An arginine on a helix, met by a cluster of acidic binder side chains, is the most distinctive residue of this site. The target is a DUF6950 domain-containing protein from Alphaproteobacteria, possibly just one domain of it, and the binder is a nanobody. All structures and outcomes here come from computation, and none from experiment.

Target sequence: MSDIMVRRVAAAQATLDEFVGKPFRWGHNDCARLVAAHLRRMGYKVRVPSKGSYASPRSALKMLRARGFDSMAAAIDAVGLKRIAPAEAVAGDIVQGESGDAFGALGVKLSNGRLLGYHEHAAGAAVLQEVSLQIAWRVTPQ

Starting nanobody: QVQLVESGGGLVQVGGSLRLSCVVSGSTISGALLGWYRQAPGKRREMVADILSDGDTDYAGSVKGRFTISRDNAKKTSYLQMNNVKPEDTGVYYCRLIRFDSYWGQGTQVTVSS

The predicted pose of the binder on its target:
Amino acid sequence: MSDIMVRRVAAAQATLDEFVGKPFRWGHNDCARLVAAHLRRMGYKVRVPSKGSYASPRSALKMLRARGFDSMAAAIDAVGLKRIAPAEAVAGDIVQGESGDAFGALGVKLSNGRLLGYHEHAAGAAVLQEVSLQIAWRVTPQ
Amino acid sequence: QVQLVESGGGLVQVGGSLRLSCVVSGSTISGALLGWYRQAPGKRREMVADILSDGDTDYAGSVKGRFTISRDNAKKTSYLQMNNVKPEDTGVYYCRLIRFDSYWGQGTQVTVSS
């Protein structure tokens, strides 16, 4: 396994360990913060709003717009990540589900057709089967 | 798997009333933000109204006092009551659900005629 792939797998595992079993909570444990934690582990400098500075989908949307973005996809683009075909996503890459709008299902790609993300039938962040992906971003260790 | 189906659109005269419904299947709406957006031809989709799970509502300035959003959690349904409609209310109306991710309906056409 290449040094790059080792870093990707290690970062994804550490992110899973940080978020697994913790209930979804806007402004504390949510999709944006999960992705931000992973990107920081991959060496990116990402700014997120202060913990607890938003507490609902409405205030999360307002916070996103106040930072100049109409969607989480646009915010991820602004980090400098390149979009790739979803079929090319590998462990450590960021993926988004079919909605593709402001808060579309964001996750971190794992191996064997799995991803780390949130789902309504799980108590918190969980390892999920990949179903349908609309967008993916290549995460290159920094 | 998650589906949002709008209904109740159609032709309505200026000053008239119309009620739109959005039924959600494949997801709970507990803890979700439910919203209504609209899009006129050649324009961007814009927020009309939304309602949090605790009942707190927000409206676009252009519809305040004329439109009312509500929700029935038992029926997994969002409603938009449109009163005193104006020609600028013409467009395709989409319902939206936000939990950890976001979903849209396919839209229902509203046409305001004089």

Numbering runs sequentially along each chain, with no antibody scheme. Every mutation is in the binder, and each mutant is built on and compared with the current lead, initially the starting nanobody.

## Mutant 1: a lysine in CDR3

Q: What does Ile98→Lys do?

A: Predicted binding is sharply reduced. The isoleucine packs against the target's Trp26, Pro57 and Leu61, whereas the mutant has no reliable pose. A charge is probably costly to bury in this nonpolar patch.

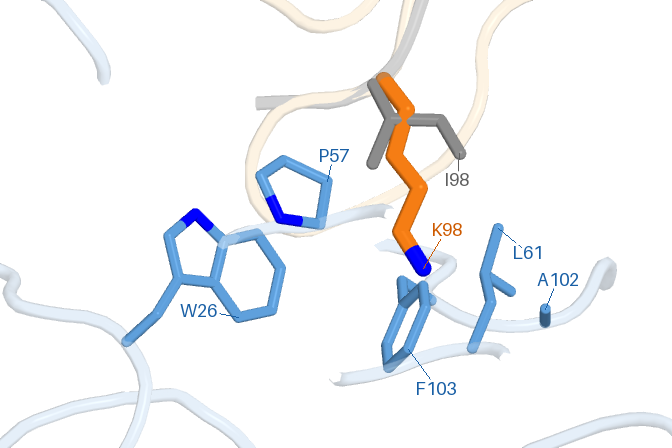
Ile98→Lys is overlaid on the lead's pose near target Trp26, Pro57 and Leu61, with the old side chain gray, the new one orange and target residues blue. Here and below, any dashes link polar atoms that lie close in one sampled model; the description keeps to bonds found in a majority of the models.

## Mutant 2: a serine in CDR3

Q: How does Asp101→Ser fare?

A: It ranks far better and becomes the current lead. The aspartate rests on the target's Gly104 and Ala105 with no salt bridge to offset its charge. Serine keeps the Gly104 contact, and binder Ser102 gains a backbone-to-backbone hydrogen bond with target Phe103. A small, neutral residue plausibly lets the loops lie closer together.

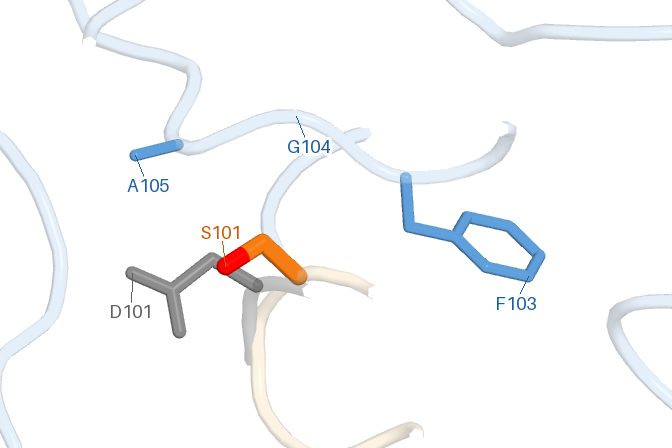
Asp101→Ser is shown with target Phe103, Gly104 and Ala105.

## Mutant 3: an isomer in CDR3

Q: What happens with Ile98→Leu?

A: The mutant comes out far behind in the prediction and is dropped. In the current lead, isoleucine touches the target's Trp26, Pro57 and Phe103; leucine keeps these and adds Leu61. Binder Arg99 gains a backbone hydrogen bond to target Trp26, while binder Leu52 loses touch with target Ser56. These contacts do not explain so large a fall.

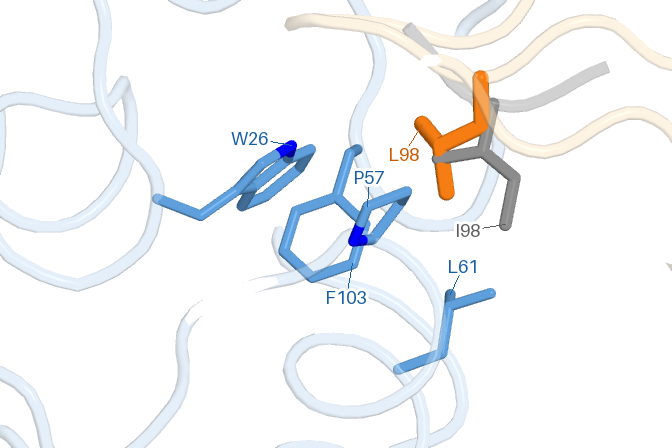
Ile98→Leu is shown among target Trp26, Pro57, Leu61 and Phe103.

## Mutant 4: an amide in CDR2

Q: Where does Asp50→Asn rank?

A: Far lower than the current lead. The aspartate forms a salt bridge with target Arg58, the helix arginine, and the mutant cannot be placed with confidence. Asparagine has nearly the same shape, so the missing charge is the likely cause.

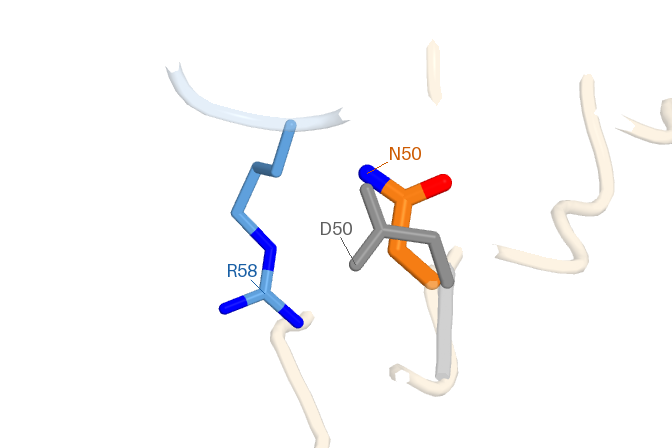
Asp50→Asn is overlaid on the lead's pose beside target Arg58.

## Mutant 5: CDR1 and CDR2 together

Q: What follows from Gly31→Phe with Asp56→Lys?

A: The pair is predicted to bind much more weakly. Binder Gly31 only grazes target Pro57, while binder Asp56 holds target Arg58 through a salt bridge and a backbone hydrogen bond. The mutant's position is uncertain. Lysine could repel the arginine and the ring could crowd the proline, but the effects cannot be separated.

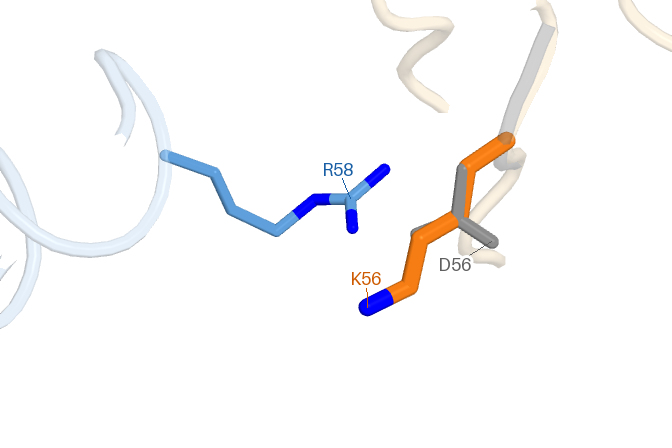
Asp56→Lys is overlaid on the lead's pose next to target Arg58.

## Mutant 6: a ring and an amide

Q: How about Leu33→Phe with Asp56→Asn?

A: Predicted binding is greatly reduced. Binder Leu33 lies against the target's Pro57 and Arg58, and binder Asp56 pairs with that arginine; after the change, no dependable pose emerges. Both mutants that remove this aspartate's charge fall behind, but each has a second mutation that could be responsible.

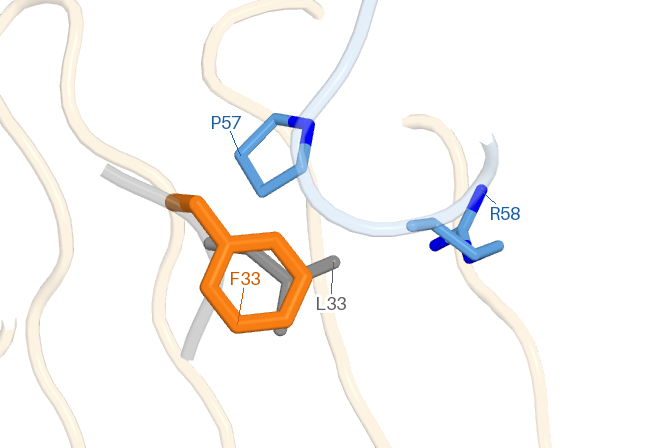
Leu33→Phe is shown with target Pro57 and Arg58.

## Mutant 7: a tyrosine in CDR3

Q: What is the effect of Arg99→Tyr?

A: It ranks much worse, so the arginine stays. That side chain packs against target Glu120 and forms a salt bridge with it, while the tyrosine mutant has no trustworthy placement. A neutral ring presumably cannot replace the charge pairing.

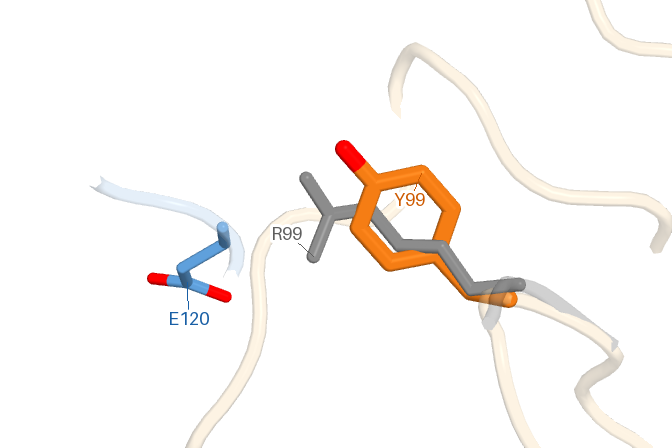
Arg99→Tyr is overlaid on the lead's pose beside target Glu120.

## Mutant 8: a glutamine in CDR2

Q: How does Asp50→Gln compare?

A: It comes out far behind in the prediction. Glutamine reaches farther than aspartate but cannot form its salt bridge to target Arg58, and the pose is unresolved. With amides of both lengths ranking lower, negative charge appears to be what counts.

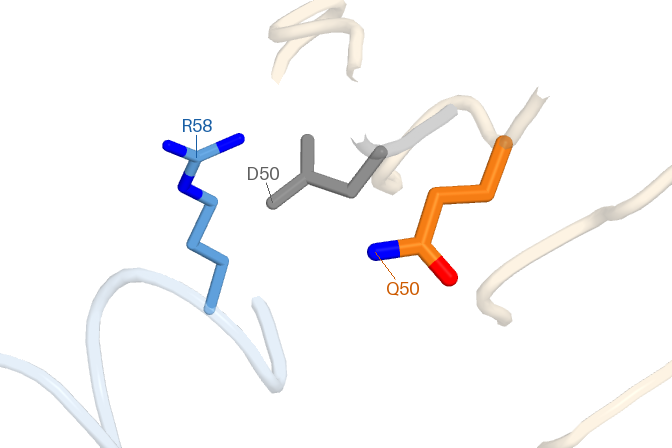
Asp50→Gln is shown with target Arg58.

## Mutant 9: neighbors in CDR1

Q: What do Ser27→Asn and Thr28→Leu do together?

A: They rank far lower and are set aside. Both original residues just brush target Glu120 in the current lead, yet the mutant has no convincing pose. Such light contacts leave the loss unexplained, and neither mutation can be singled out.

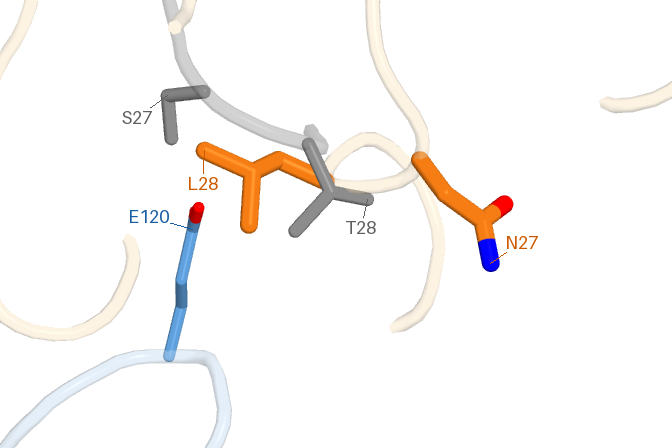
Ser27→Asn and Thr28→Leu are shown near target Glu120.

## Mutant 10: a ring in CDR2

Q: What comes of Leu52→Phe?

A: This mutant is predicted to bind far more weakly. The leucine sits against the target's Ser56 and Arg58, and with phenylalanine the complex is not modelled reliably. The ring may fit poorly despite being nonpolar too.

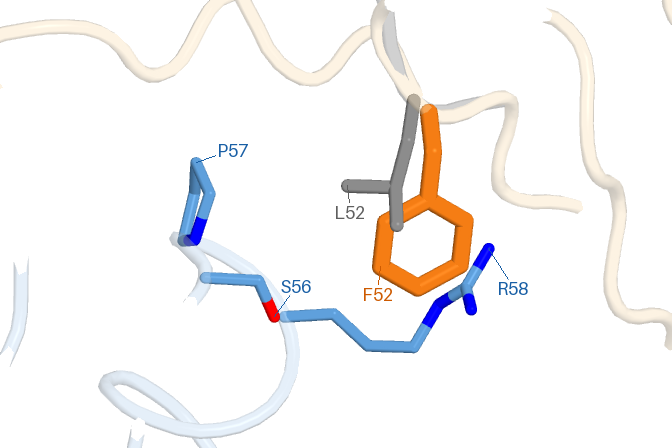
Leu52→Phe is overlaid on the lead's pose by target Ser56, Pro57 and Arg58.

## Mutant 11: an isomer in CDR2

Q: And Leu52→Ile?

A: It also ranks far worse, so leucine remains. No credible pose replaces the packing on the target's Ser56 and Arg58. Isoleucine matches leucine in size but branches nearer the backbone, so this result and the previous one suggest that exact shape matters.

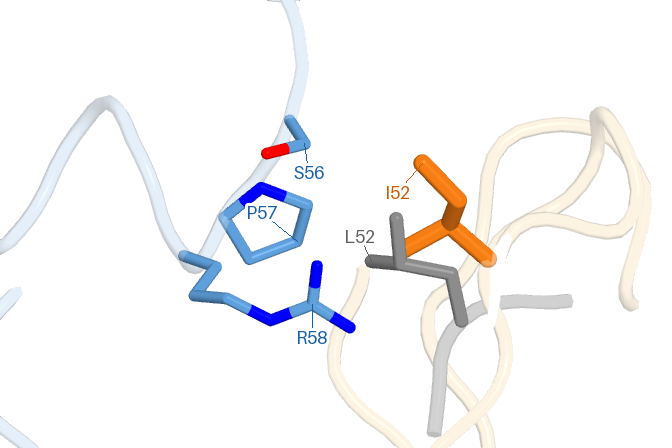
Leu52→Ile is shown with target Ser56, Pro57 and Arg58.

## Mutant 12: the end of CDR3

Q: What does Tyr103→Leu change?

A: Predicted binding is strongly reduced. The tyrosine's link to target Asp101 is a backbone hydrogen bond, which leucine could in principle keep, yet the mutant's placement is doubtful. The ring may support the loop's shape, though the contacts do not show this.

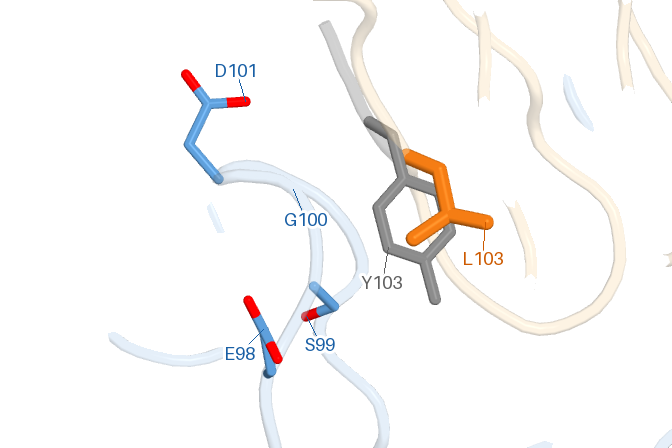
Tyr103→Leu is shown beside target Glu98, Ser99, Gly100 and Asp101.

## Mutant 13: CDR2 and CDR3 together

Q: How do Asp50→Asn and Arg96→Lys fare as a pair?

A: They rank far below the current lead. Binder Asp50 pairs with target Arg58, and binder Arg96 packs on target Leu61 and forms a salt bridge with target Asp101. The mutant cannot be positioned reliably. Since Asp50→Asn alone already causes a large drop, little can be learned about the lysine.

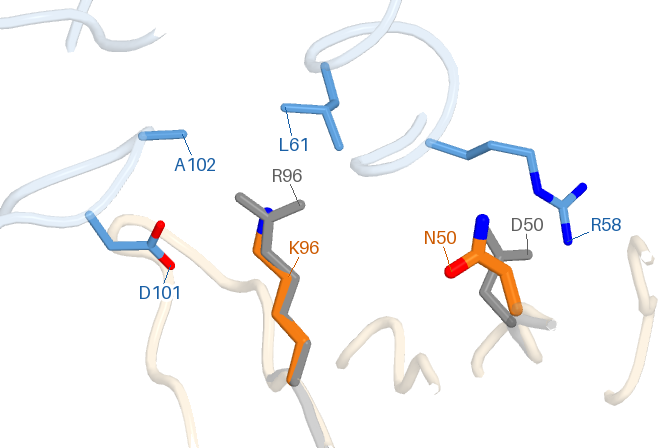
Asp50→Asn and Arg96→Lys are overlaid on the lead's pose near target Arg58, Leu61 and Asp101.

## Mutant 14: an acid and a ring

Q: What results from Asp58→Glu in CDR2 with Arg96→Phe in CDR3?

A: Predicted binding is improved, and this becomes the current lead. In the previous lead, the binder's aspartate only packs on target Arg58; the longer glutamate also forms a salt bridge with target Lys62. The phenylalanine makes no stable target contact, giving up the arginine's hold on the target's Leu61 and Asp101.

Elsewhere, binder Tyr37 gains a hydrogen bond to target Arg65, and binder Arg99 a backbone one to target Trp26. Binder Leu52 loses its contact with target Ser56, and binder Ser102 its hydrogen bond to target Asp101. Neither mutation can take the credit alone.

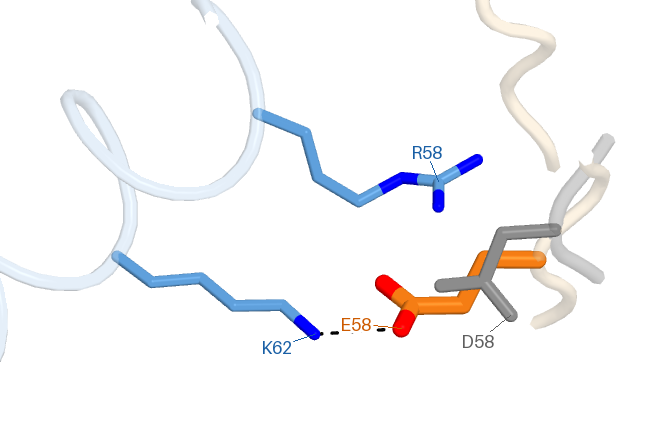
Asp58→Glu is shown with target Arg58 and Lys62.

## Mutant 15: an asparagine in CDR2

Q: Where does Glu58→Asn land?

A: It ranks lower, so glutamate is kept. Asparagine hardly reaches target Arg58 and loses the salt bridge to target Lys62. Being shorter and neutral, it probably suits this basic helix less well.

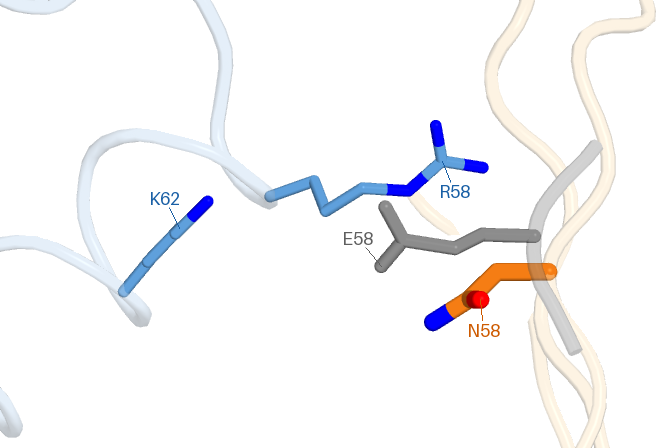
Glu58→Asn is shown with target Arg58 and Lys62.

## Mutant 16: position 98 in a new setting

Q: What does Ile98→Leu do now, with Glu58 and Phe96 in the binder?

A: It comes out far ahead in the prediction and becomes the current lead. As before, leucine adds target Leu61 to the contacts with Trp26, Pro57 and Phe103. This time binder Phe96 also settles on target Leu61, and the binder's Ser102 and Trp104 gain hydrogen bonds to the backbone of the target's Gly100 and Asp101, respectively. Binder Arg99 loses its backbone bond to target Trp26.

The same mutation ranks far worse in mutant 3, so context matters. Leucine and the neighboring phenylalanine may form a nonpolar cluster, although a role for the binder's Glu58 cannot be excluded.

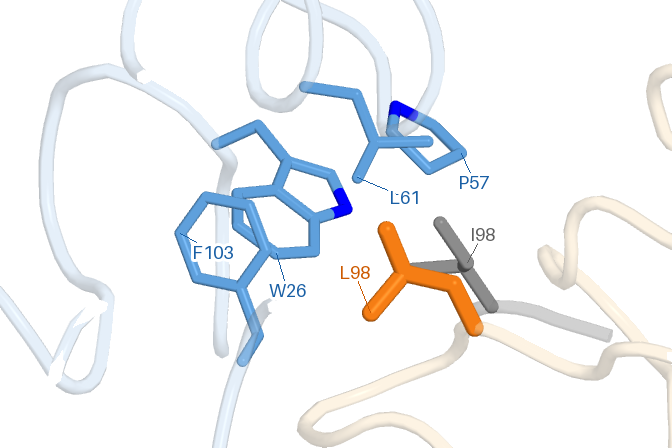
Ile98→Leu is shown among target Trp26, Pro57, Leu61 and Phe103.

Mutant 16 is the best design overall. It carries Asp58→Glu, Arg96→Phe, Ile98→Leu and Asp101→Ser, ranks far higher than the start, and has a confidently predicted interface.

Final nanobody: QVQLVESGGGLVQVGGSLRLSCVVSGSTISGALLGWYRQAPGKRREMVADILSDGDTEYAGSVKGRFTISRDNAKKTSYLQMNNVKPEDTGVYYCFLLRFSSYWGQGTQVTVSS

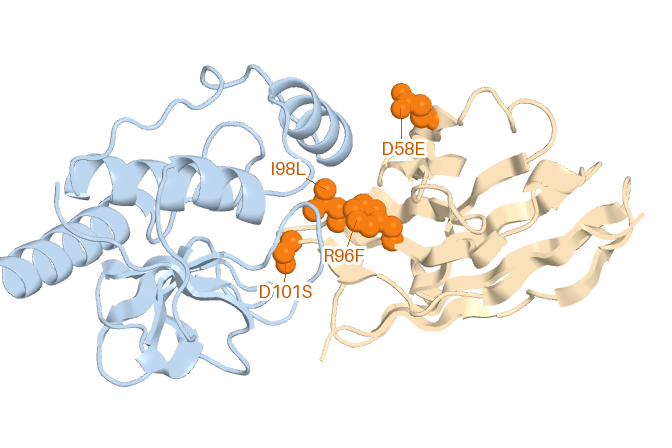
The final complex is shown with the target pale blue, the binder pale orange and the side chains that differ from the start as orange spheres.

The predictions favor acids facing the target's basic helix: binder Asp50 and Asp56 at Arg58, and binder Glu58 at Lys62. The binder's Leu33 and Leu52 pack beside them. At target Glu120 they favor the positive charge of binder Arg99, with binder Phe100 resting on the target's Phe24, Tyr118 and His119.

The target's Trp26, Pro57, Leu61 and Phe103 call for a nonpolar residue at binder position 98, with leucine preferred when the binder also has Phe96 and Glu58. A small, neutral residue at binder position 101 suits the loop at target Gly104. The predictions argue against removing the charges at binder positions 50, 58 and 99, putting lysine at 98, or reshaping the binder's Leu52 and Tyr103.